# Mutations at the interface of a minibinder and a MarR family regulator

The target was a MarR family EPS-associated transcriptional regulator from a Gammaproteobacteria bacterium. Its site combined helical surfaces with neighbouring strands and loops, and offered basic, polar and hydrophobic side chains.

Target sequence: MNDKTKIDIETKFKVLDVISKSDISNQRSIADQTKFSLGKVNYVVNQLIEVGFLKFENFKNAKNKKNYAYILTPSGLSEKLKITQSFIERKEKEYEALKTEIEALKAEEDKNNLF

The starting design was a 94-residue minibinder: MEEQAEELLDAMRKAKGDEDKQADVIYDFLKKNGYGDLSEKIFEDLAYFTMQFIEDYLEFEEKDEADYSDEEFLESLFFFMKKFAEQLEEEEAQ

Structure prediction before any mutation:
Amino acid sequence: MNDKTKIDIETKFKVLDVISKSDISNQRSIADQTKFSLGKVNYVVNQLIEVGFLKFENFKNAKNKKNYAYILTPSGLSEKLKITQSFIERKEKEYEALKTEIEALKAEEDKNNLF
Amino acid sequence: MEEQAEELLDAMRKAKGDEDKQADVIYDFLKKNGYGDLSEKIFEDLAYFTMQFIEDYLEFEEKDEADYSDEEFLESLFFFMKKFAEQLEEEEAQ
Repeated sequence: MNDKTKIDIETKFKVLDVISKSDISNQRSIADQTKFSLGKVNYVVNQLIEVGFLKFENFKNAKNKKNYAYILTPSGLSEKLKITQSFIERKEKEYEALKTEIEALKAEEDKNNLF
Repeated sequence: MEEQAEELLDAMRKAKGDEDKQADVIYDFLKKNGYGDLSEKIFEDLAYFTMQFIEDYLEFEEKDEADYSDEEFLESLFFFMKKFAEQLEEEEAQ
């Protein structure tokens, strides 16, 4: 039986991001936009509600029929922003490591060129 | 509870295309599962949510695009029903 309490950070971000950018986000629309299966979306949304990052919004559509959607809570938006910052920091570290490696290779090349 | 839940999906499949009959199935299910004492507004909101949640699953199942079982879906349904009902009661109390 799989451990349903752990969601990788990219999956969590994709779902939070889709919900934050959509006017109406039910599980069907989230699956369509993320390209995740309905079962995966169901599991992820379940976990995000459990930890308090999502809540329901009940509304009436243009035909005055009730509908539902998921929206980010304030803590859900904060979580999305924290993940965004974490991605930026990781990419910056990767960039600096590559820059240092390139500089070392160039220095070695210069030594070889001095004969 | 497990037996009532499996009967729910079977009844909804049999009532496909008949929204009034599907609504009756959902109302009976909610009353049997302890939601009958909610205010009329909350009861109707929960019923509408539950019907839409089931319809989405059944549509994916018909297209062979559902990747979870009836049992897994029903477990999830009970979780979402409880959470939505709790949110609606909290909002009404404000």

All structures and binding outcomes described here were computed, and none was measured. The binder met the target through its third and fourth helices and the loop between them. Each mutant was made from the running best, initially the starting design, and compared with it. Only predicted improvements were carried forward.

## Y48Q and D67Y

Think of Y48Q with D67Y as a neutral pair for predicted binding. In helix 3, the binder's Tyr48 had packed against target Lys66, which glutamine only grazed. In the loop, Asp67 had hydrogen-bonded to target Ser37 and the Gly39 backbone, whereas tyrosine merely brushed Gly39. A new salt bridge from binder Glu19 to target Lys65 may have offset these losses.

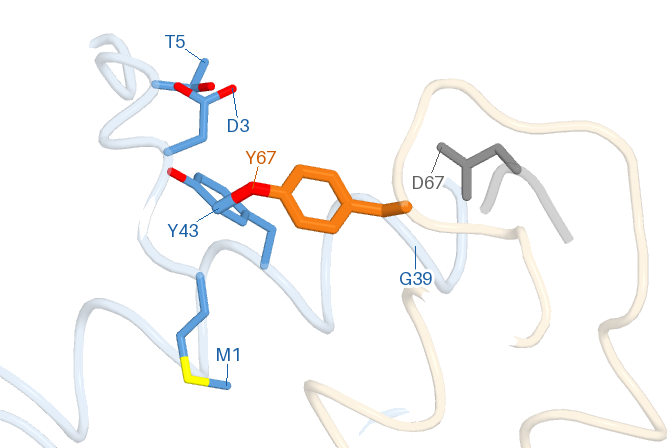
D67Y near target Gly39 and Tyr43, with the old binder laid onto the new pose, the old side chain gray, the new one orange and target residues blue. Throughout, dashed lines are the polar contacts of just the one model drawn; the text follows the consensus of the predictions, so the two can differ.

## Q52L and D67Q

In the model, Q52L with D67Q rendered the binder far less sticky toward the target. Leucine in helix 3 lay against target Asn67 and Tyr68 but could not make the hydrogen bond that Gln52 had formed with Asn67. Glutamine in the loop touched target Ser37 without reproducing the aspartate's hydrogen bonds. Losing polar anchors in both places plausibly explained the drop.

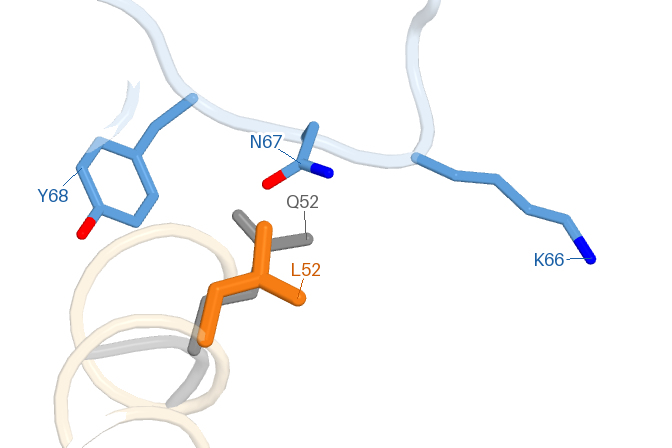
Q52L beside target Lys66, Asn67 and Tyr68.

## Q52T

Swapping in Q52T was predicted to leave an about equally good binder. The shorter threonine still rested on target Tyr68 but gave up the hydrogen bond to Asn67. That bond therefore seemed dispensable while the rest of the interface was intact.

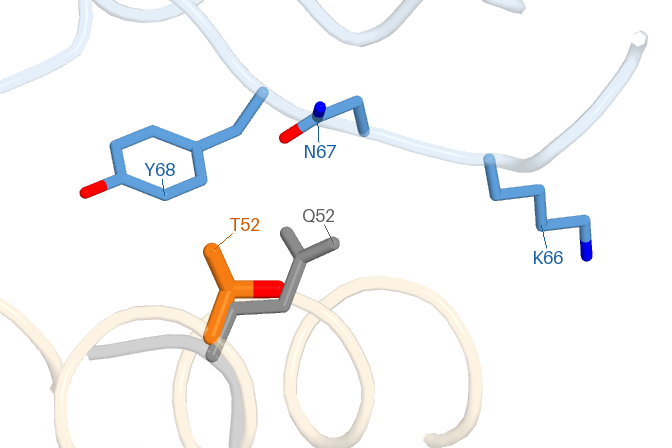
Q52T beside target Lys66, Asn67 and Tyr68.

## F60L and Y68H

F60L with Y68H amounted to a downgrade in predicted binding. Phe60 in helix 3 had covered target Arg28 and Leu38, but leucine reached only Leu38. In the binder's loop, histidine hydrogen-bonded to target Asn42 and stayed against Gly39, yet lost the tyrosine's contact with Leu38. The new bond apparently did not repay the reduced packing.

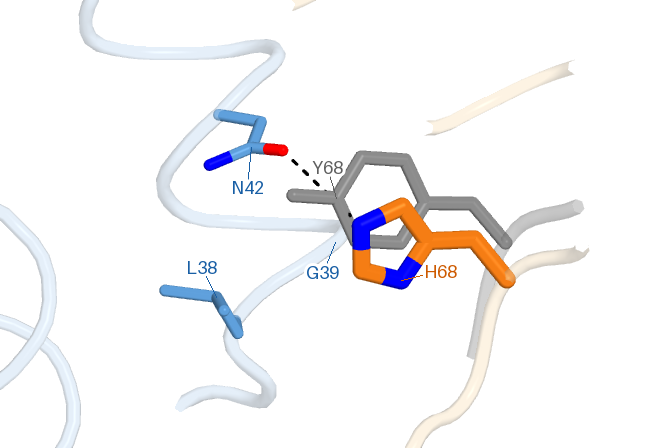
Y68H beside target Leu38, Gly39 and Asn42.

## Q87D

Q87D rendered the binder far less sticky in the prediction. Gln87 in helix 4 had lain against target Phe56 and hydrogen-bonded to its backbone. The mutant could not be placed reliably, so its contacts were uncertain. Aspartate is shorter, charged and lacks an amide donor, and any of these differences could have made it a poor partner for this strand.

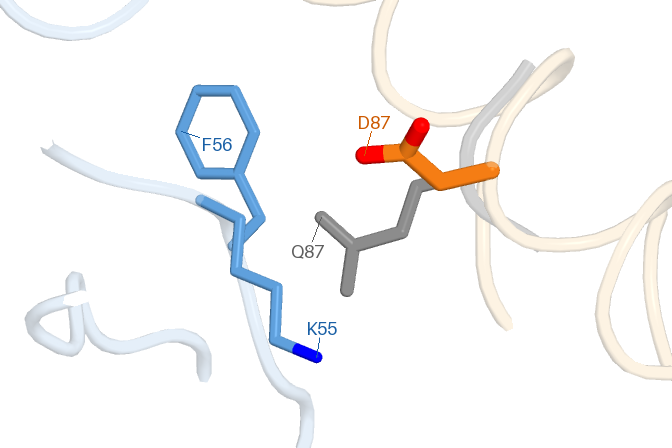
Q87D with target Lys55 and Phe56.

## D45T and Y68W

Swapping in D45T and Y68W gave a weaker predicted binder. Asp45 in helix 3 had formed a salt bridge with target Lys66 and a hydrogen bond with Asn58, while threonine made no lasting contact. Tryptophan in the loop touched target Gly39 and Asn42 but no longer Leu38. The pose also shifted, taking binder Phe49 off target Phe56. Either the lost charge or the bulkier ring could have been responsible.

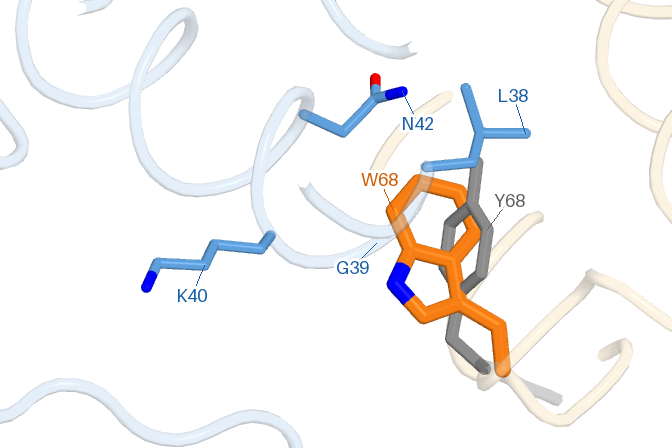
Y68W beside target Leu38, Gly39, Lys40 and Asn42.

## E44Q

Think of E44Q as a neutral mutation for computed binding. Glu44 in helix 3 had only skimmed target Lys66, and glutamine had no persistent partner. A charge so peripheral probably contributed little.

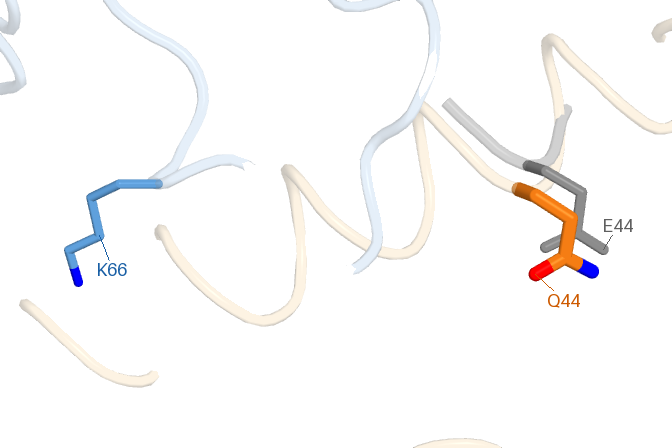
E44Q near target Lys66.

## Q52R and Y68P

As modelled, Q52R with Y68P made the binder no more or less sticky. Arginine packed against target Tyr68 without bonding to Asn67, and proline in the loop kept target Leu38 and Gly39 but released Asn42. The salt bridge from binder Asp56 to target Arg28 disappeared, while binder Phe53 gained contacts with target Gln27 and Tyr68. These changes may have cancelled, and the loop evidently could manage without an aromatic ring.

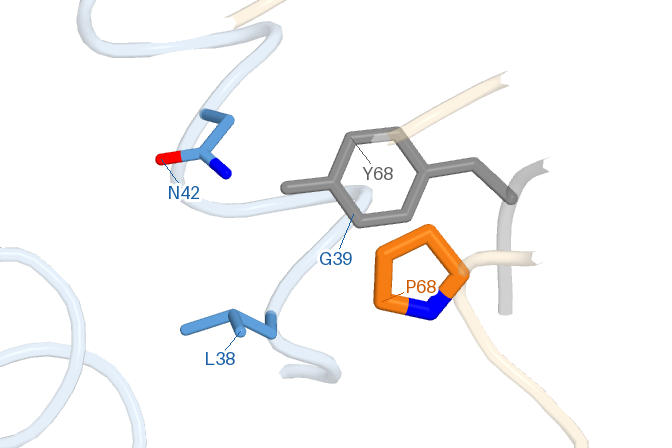
Y68P beside target Leu38, Gly39 and Asn42.

## F79Y

Swapping in F79Y was predicted to leave a weaker binder. Phe79 in helix 4 had spread across target Asn46, Ile49 and Glu50, whereas tyrosine retained only Asn46. The added hydroxyl found no hydrogen-bond partner on the target and may have pushed the ring off the hydrophobic Ile49.

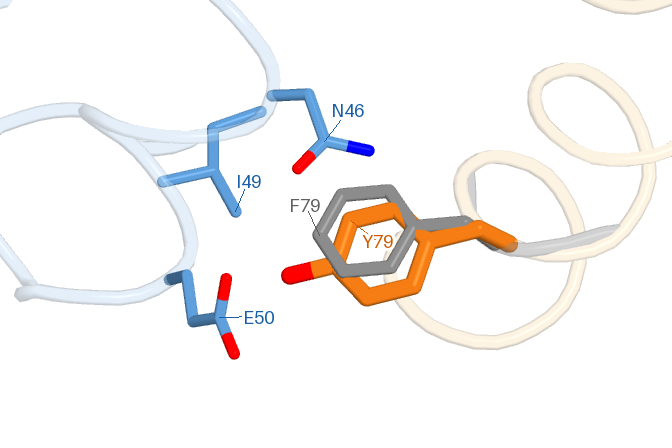
F79Y beside target Asn46, Ile49 and Glu50.

## Q52S and F84I

Q52S with F84I counted as a downgrade to predicted binding. Serine kept its contact with target Tyr68 but lost the bond to Asn67, much as threonine had. In helix 4, isoleucine touched target Phe56 but not Asn58, which Phe84 had also reached. Binder Phe80 and Lys83 both came off Phe56, suggesting a looser hydrophobic cluster, although neither mutation was tested alone.

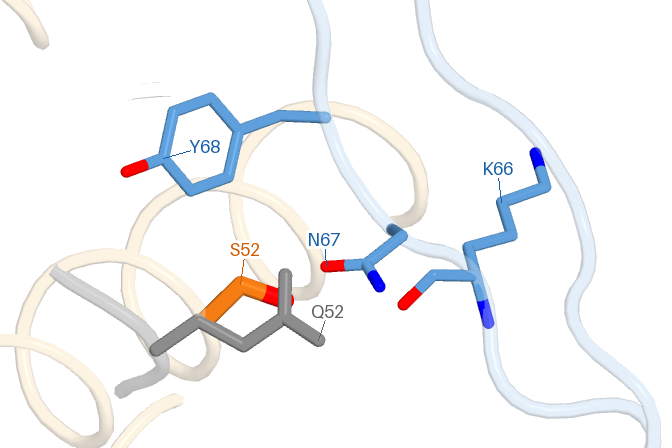
Q52S beside target Lys66, Asn67 and Tyr68.

## F80Y and F84I

In the model, F80Y with F84I rendered the binder less sticky. Phe80 in helix 4 had packed against target Val45, Asn46, Ile49, Phe56 and Tyr70. Tyrosine added hydrogen bonds to target Gln27 and Asn42 but left Phe56 and Tyr70. Ile84 again missed target Asn58, and binder Lys83 again left Phe56. Thinner coverage of Phe56, shared by both F84I mutants, was a plausible cause.

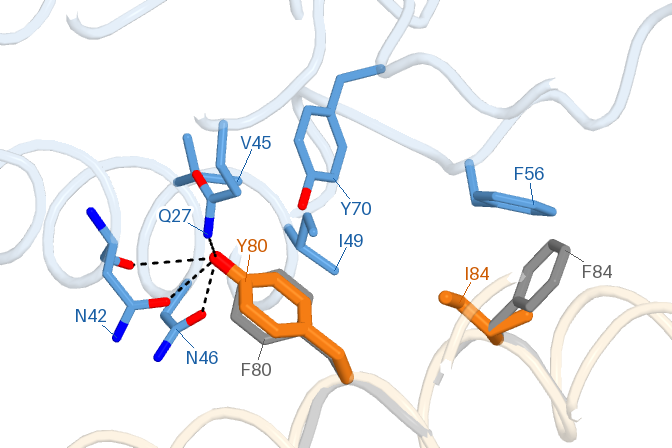
F80Y and F84I with target Gln27, Asn42, Ile49, Phe56 and Tyr70.

## F73W

Swapping in F73W produced a stronger predicted binder, which became the running best. Neither ring at this helix 4 position made sustained contact with the target. Elsewhere, binder Gln52 gained a hydrogen bond to the backbone of target Tyr68, while Phe53 and Phe84 lost packing on target Gln27 and Asn58, respectively. Tryptophan may have adjusted the binder's own fold, but the contacts did not clearly explain the gain.

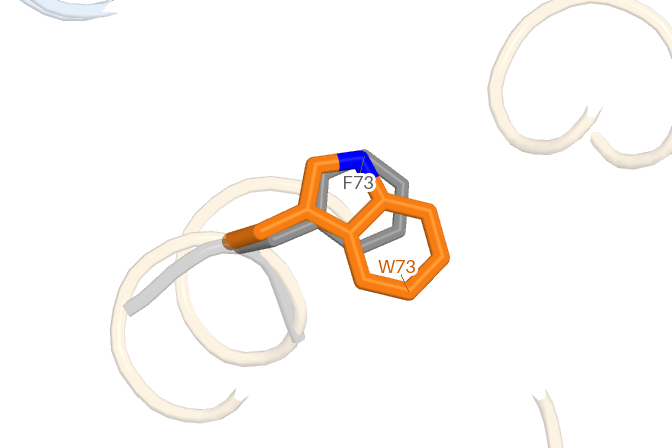
F73W, with no target residue close enough to be drawn.

## D67F

Think of D67F as a downgrade to predicted binding. Phenylalanine rested on target Gly39 but could not replace the loop aspartate's hydrogen bonds to Ser37 and the Gly39 backbone. Binder Gln52 also lost its new backbone bond. A small hydrogen-bond acceptor seemed to suit this spot, although the earlier neutral pair containing D67Y suggested that its loss could be offset.

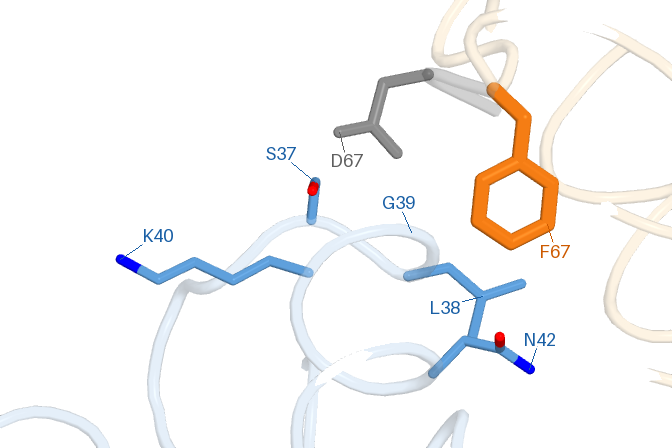
D67F beside target Ser37, Leu38, Gly39, Lys40 and Asn42.

## F53Y and F60L

F53Y with F60L rendered the modelled binder less sticky. Phe53 in helix 3 now only skirted the target, and tyrosine added a hydrogen bond to target Asn42. Leu60 once more held target Leu38 but missed Arg28. Both F60L mutants had thus fared worse, consistent with a benefit from laying an aromatic ring against the arginine, though the mutation was never isolated.

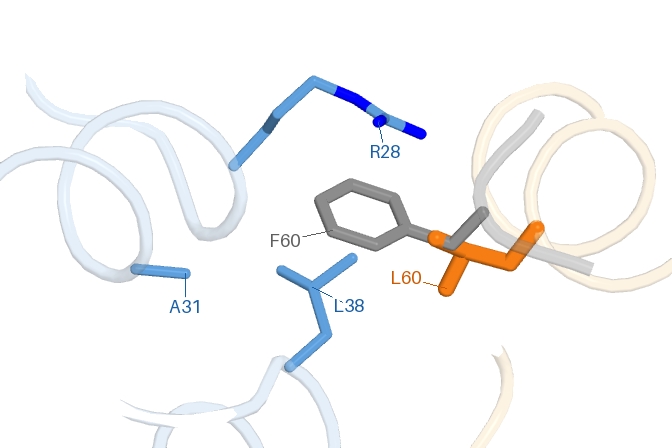
F60L beside target Arg28, Ala31 and Leu38.

## E55Y and D67Q

Swapping in E55Y and D67Q was predicted to leave a weaker binder. Position 55 in helix 3 stayed clear of the target with either side chain. Gln67 again touched target Ser37 without the aspartate's hydrogen bonds, and binder Phe79 slipped off target Ile49. A new backbone bond between binder Ala66 and target Gly39 apparently fell short of compensating.

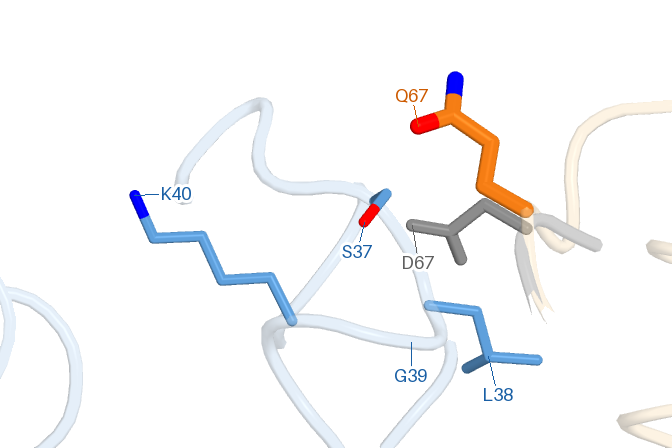
D67Q beside target Ser37, Leu38, Gly39 and Lys40.

## Y68M and F80L

Y68M with F80L was an upgrade to predicted binding, and both joined F73W in the running best. Methionine in the loop kept target Gly39 and Asn42 but released Leu38. Leu80 retained only target Phe56 from the phenylalanine's broad footprint. Binder Ser76 gained a hydrogen bond to target Asn46, and Ala66 replaced Asp67 in bonding to the target's Gly39 backbone. Less bulky side chains may have let the surfaces settle together, but neither mutation could be credited alone.

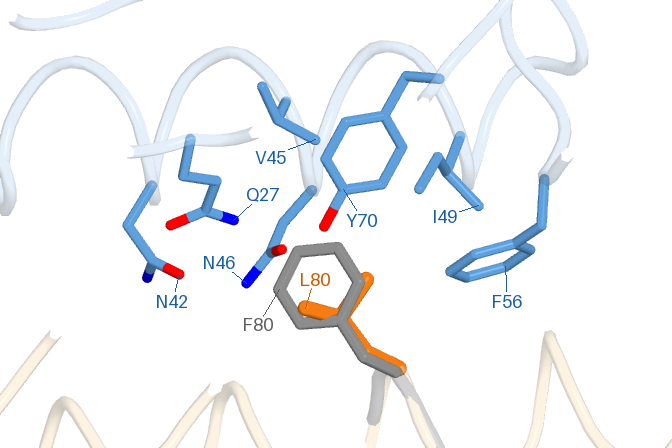
F80L with target Val45, Asn46, Ile49, Phe56 and Tyr70.

## D56E and L88M

In the model, D56E with L88M rendered the binder stickier, and this mutant became the running best. Glutamate in helix 3 traded the aspartate's salt bridge with target Arg28 for packing against Asn26. Met88 in helix 4, like leucine before it, only grazed target Asn58. The gain may have been indirect, since binder Gln52 bonded to the backbone of target Tyr68, and Asp67 to those of Leu38 and Gly39, although Ala66 lost its bond.

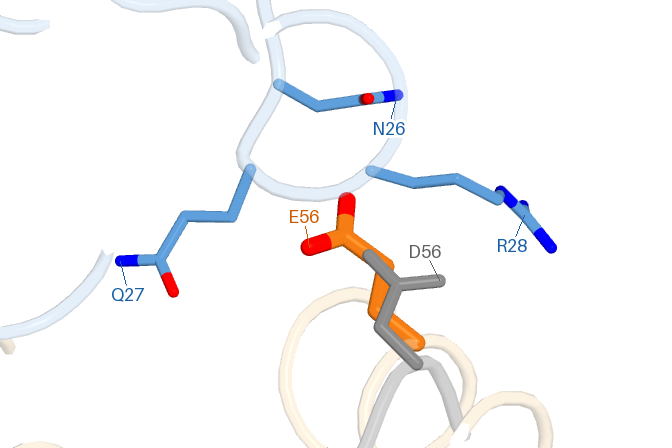
D56E beside target Asn26, Gln27 and Arg28.

## E56D and Q87N

Swapping in E56D and Q87N left a far weaker predicted binder. Asp56 restored the salt bridge to target Arg28. Asn87 kept the hydrogen bond to the target's Phe56 backbone but lost the glutamine's packing against Lys55 and Phe56, and the bridge from binder Glu19 to target Lys65 broke. As with Q87D, shortening this side chain accompanied a large loss, suggesting that its reach mattered.

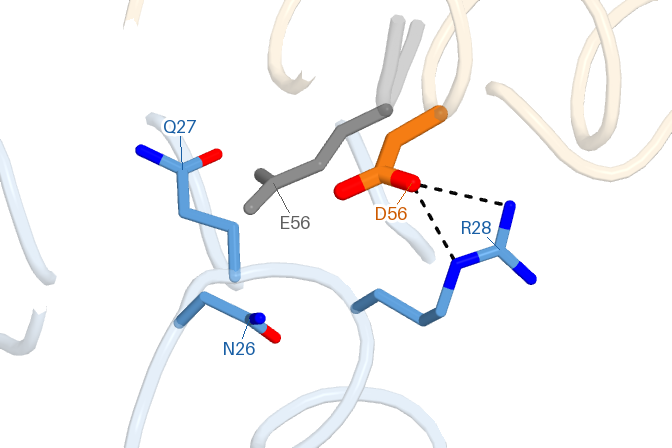
E56D beside target Asn26, Gln27 and Arg28.

## F53E and E56D

Think of F53E with E56D as a neutral pair for predicted binding. Glu53 replaced a marginal phenylalanine contact with a hydrogen bond to target Tyr70, while Asp56 gave up packing on target Asn26 and only brushed it and Arg28. The tolerance of E56D here pointed toward Q87N as the main liability in the previous mutant, unless Glu53 was masking a cost.

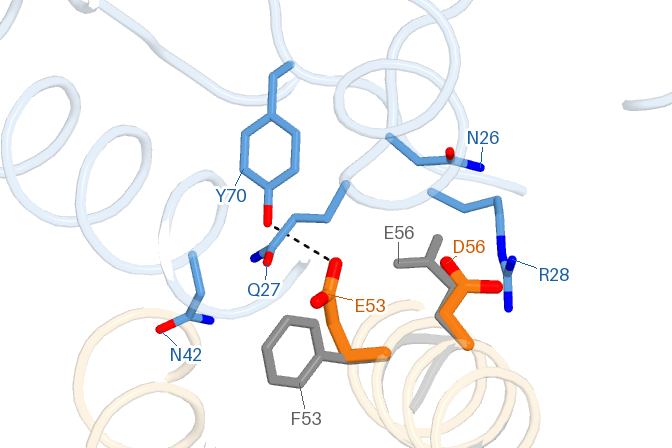
E56D and F53E with target Asn26, Gln27, Arg28, Asn42 and Tyr70.

## The final design and what the target favored

The best design carried D56E, Y68M, F73W, F80L and L88M. It was predicted to bind far better than the starting design, with a confidently modelled interface.

Final sequence: MEEQAEELLDAMRKAKGDEDKQADVIYDFLKKNGYGDLSEKIFEDLAYFTMQFIEEYLEFEEKDEADMSDEEWLESLFFLMKKFAEQMEEEEAQ

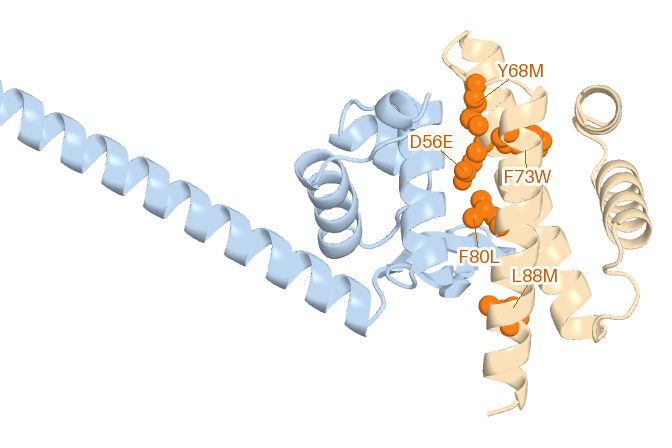
The whole final complex, with the target pale blue, the binder pale orange and side chains differing from the start as orange spheres.

The predictions favored enclosing target Phe56 with the binder's Phe49, Leu80, Lys83 and Phe84, with a glutamine at position 87 long enough both to pack and to bond to the strand's backbone. Along the target's helices, they favored phenylalanine at binder position 79 against Ile49, an aromatic ring at 60 against Arg28 and Leu38, and a small polar Ser76 facing Asn42 and Asn46.

In the binder's loop, the preferred combination was Asp67, accepting hydrogen bonds around target Ser37 and Gly39, beside a flexible Met68. Acidic Glu19, Asp45 and Glu59 complemented target Lys65, Lys66 and Arg28, respectively. Binder positions 44, 52 and 53 tolerated some change, and tryptophan at 73 helped without direct contact.

The predictions argued against shortening Gln87, adding a hydroxyl to Phe79 or replacing Asp67 with phenylalanine. Less certainly, because the evidence came from paired mutations, they disfavored D67Q, D45T, F60L and F84I, and gaining hydrogen bonds at the expense of packing on target Leu38 or Phe56.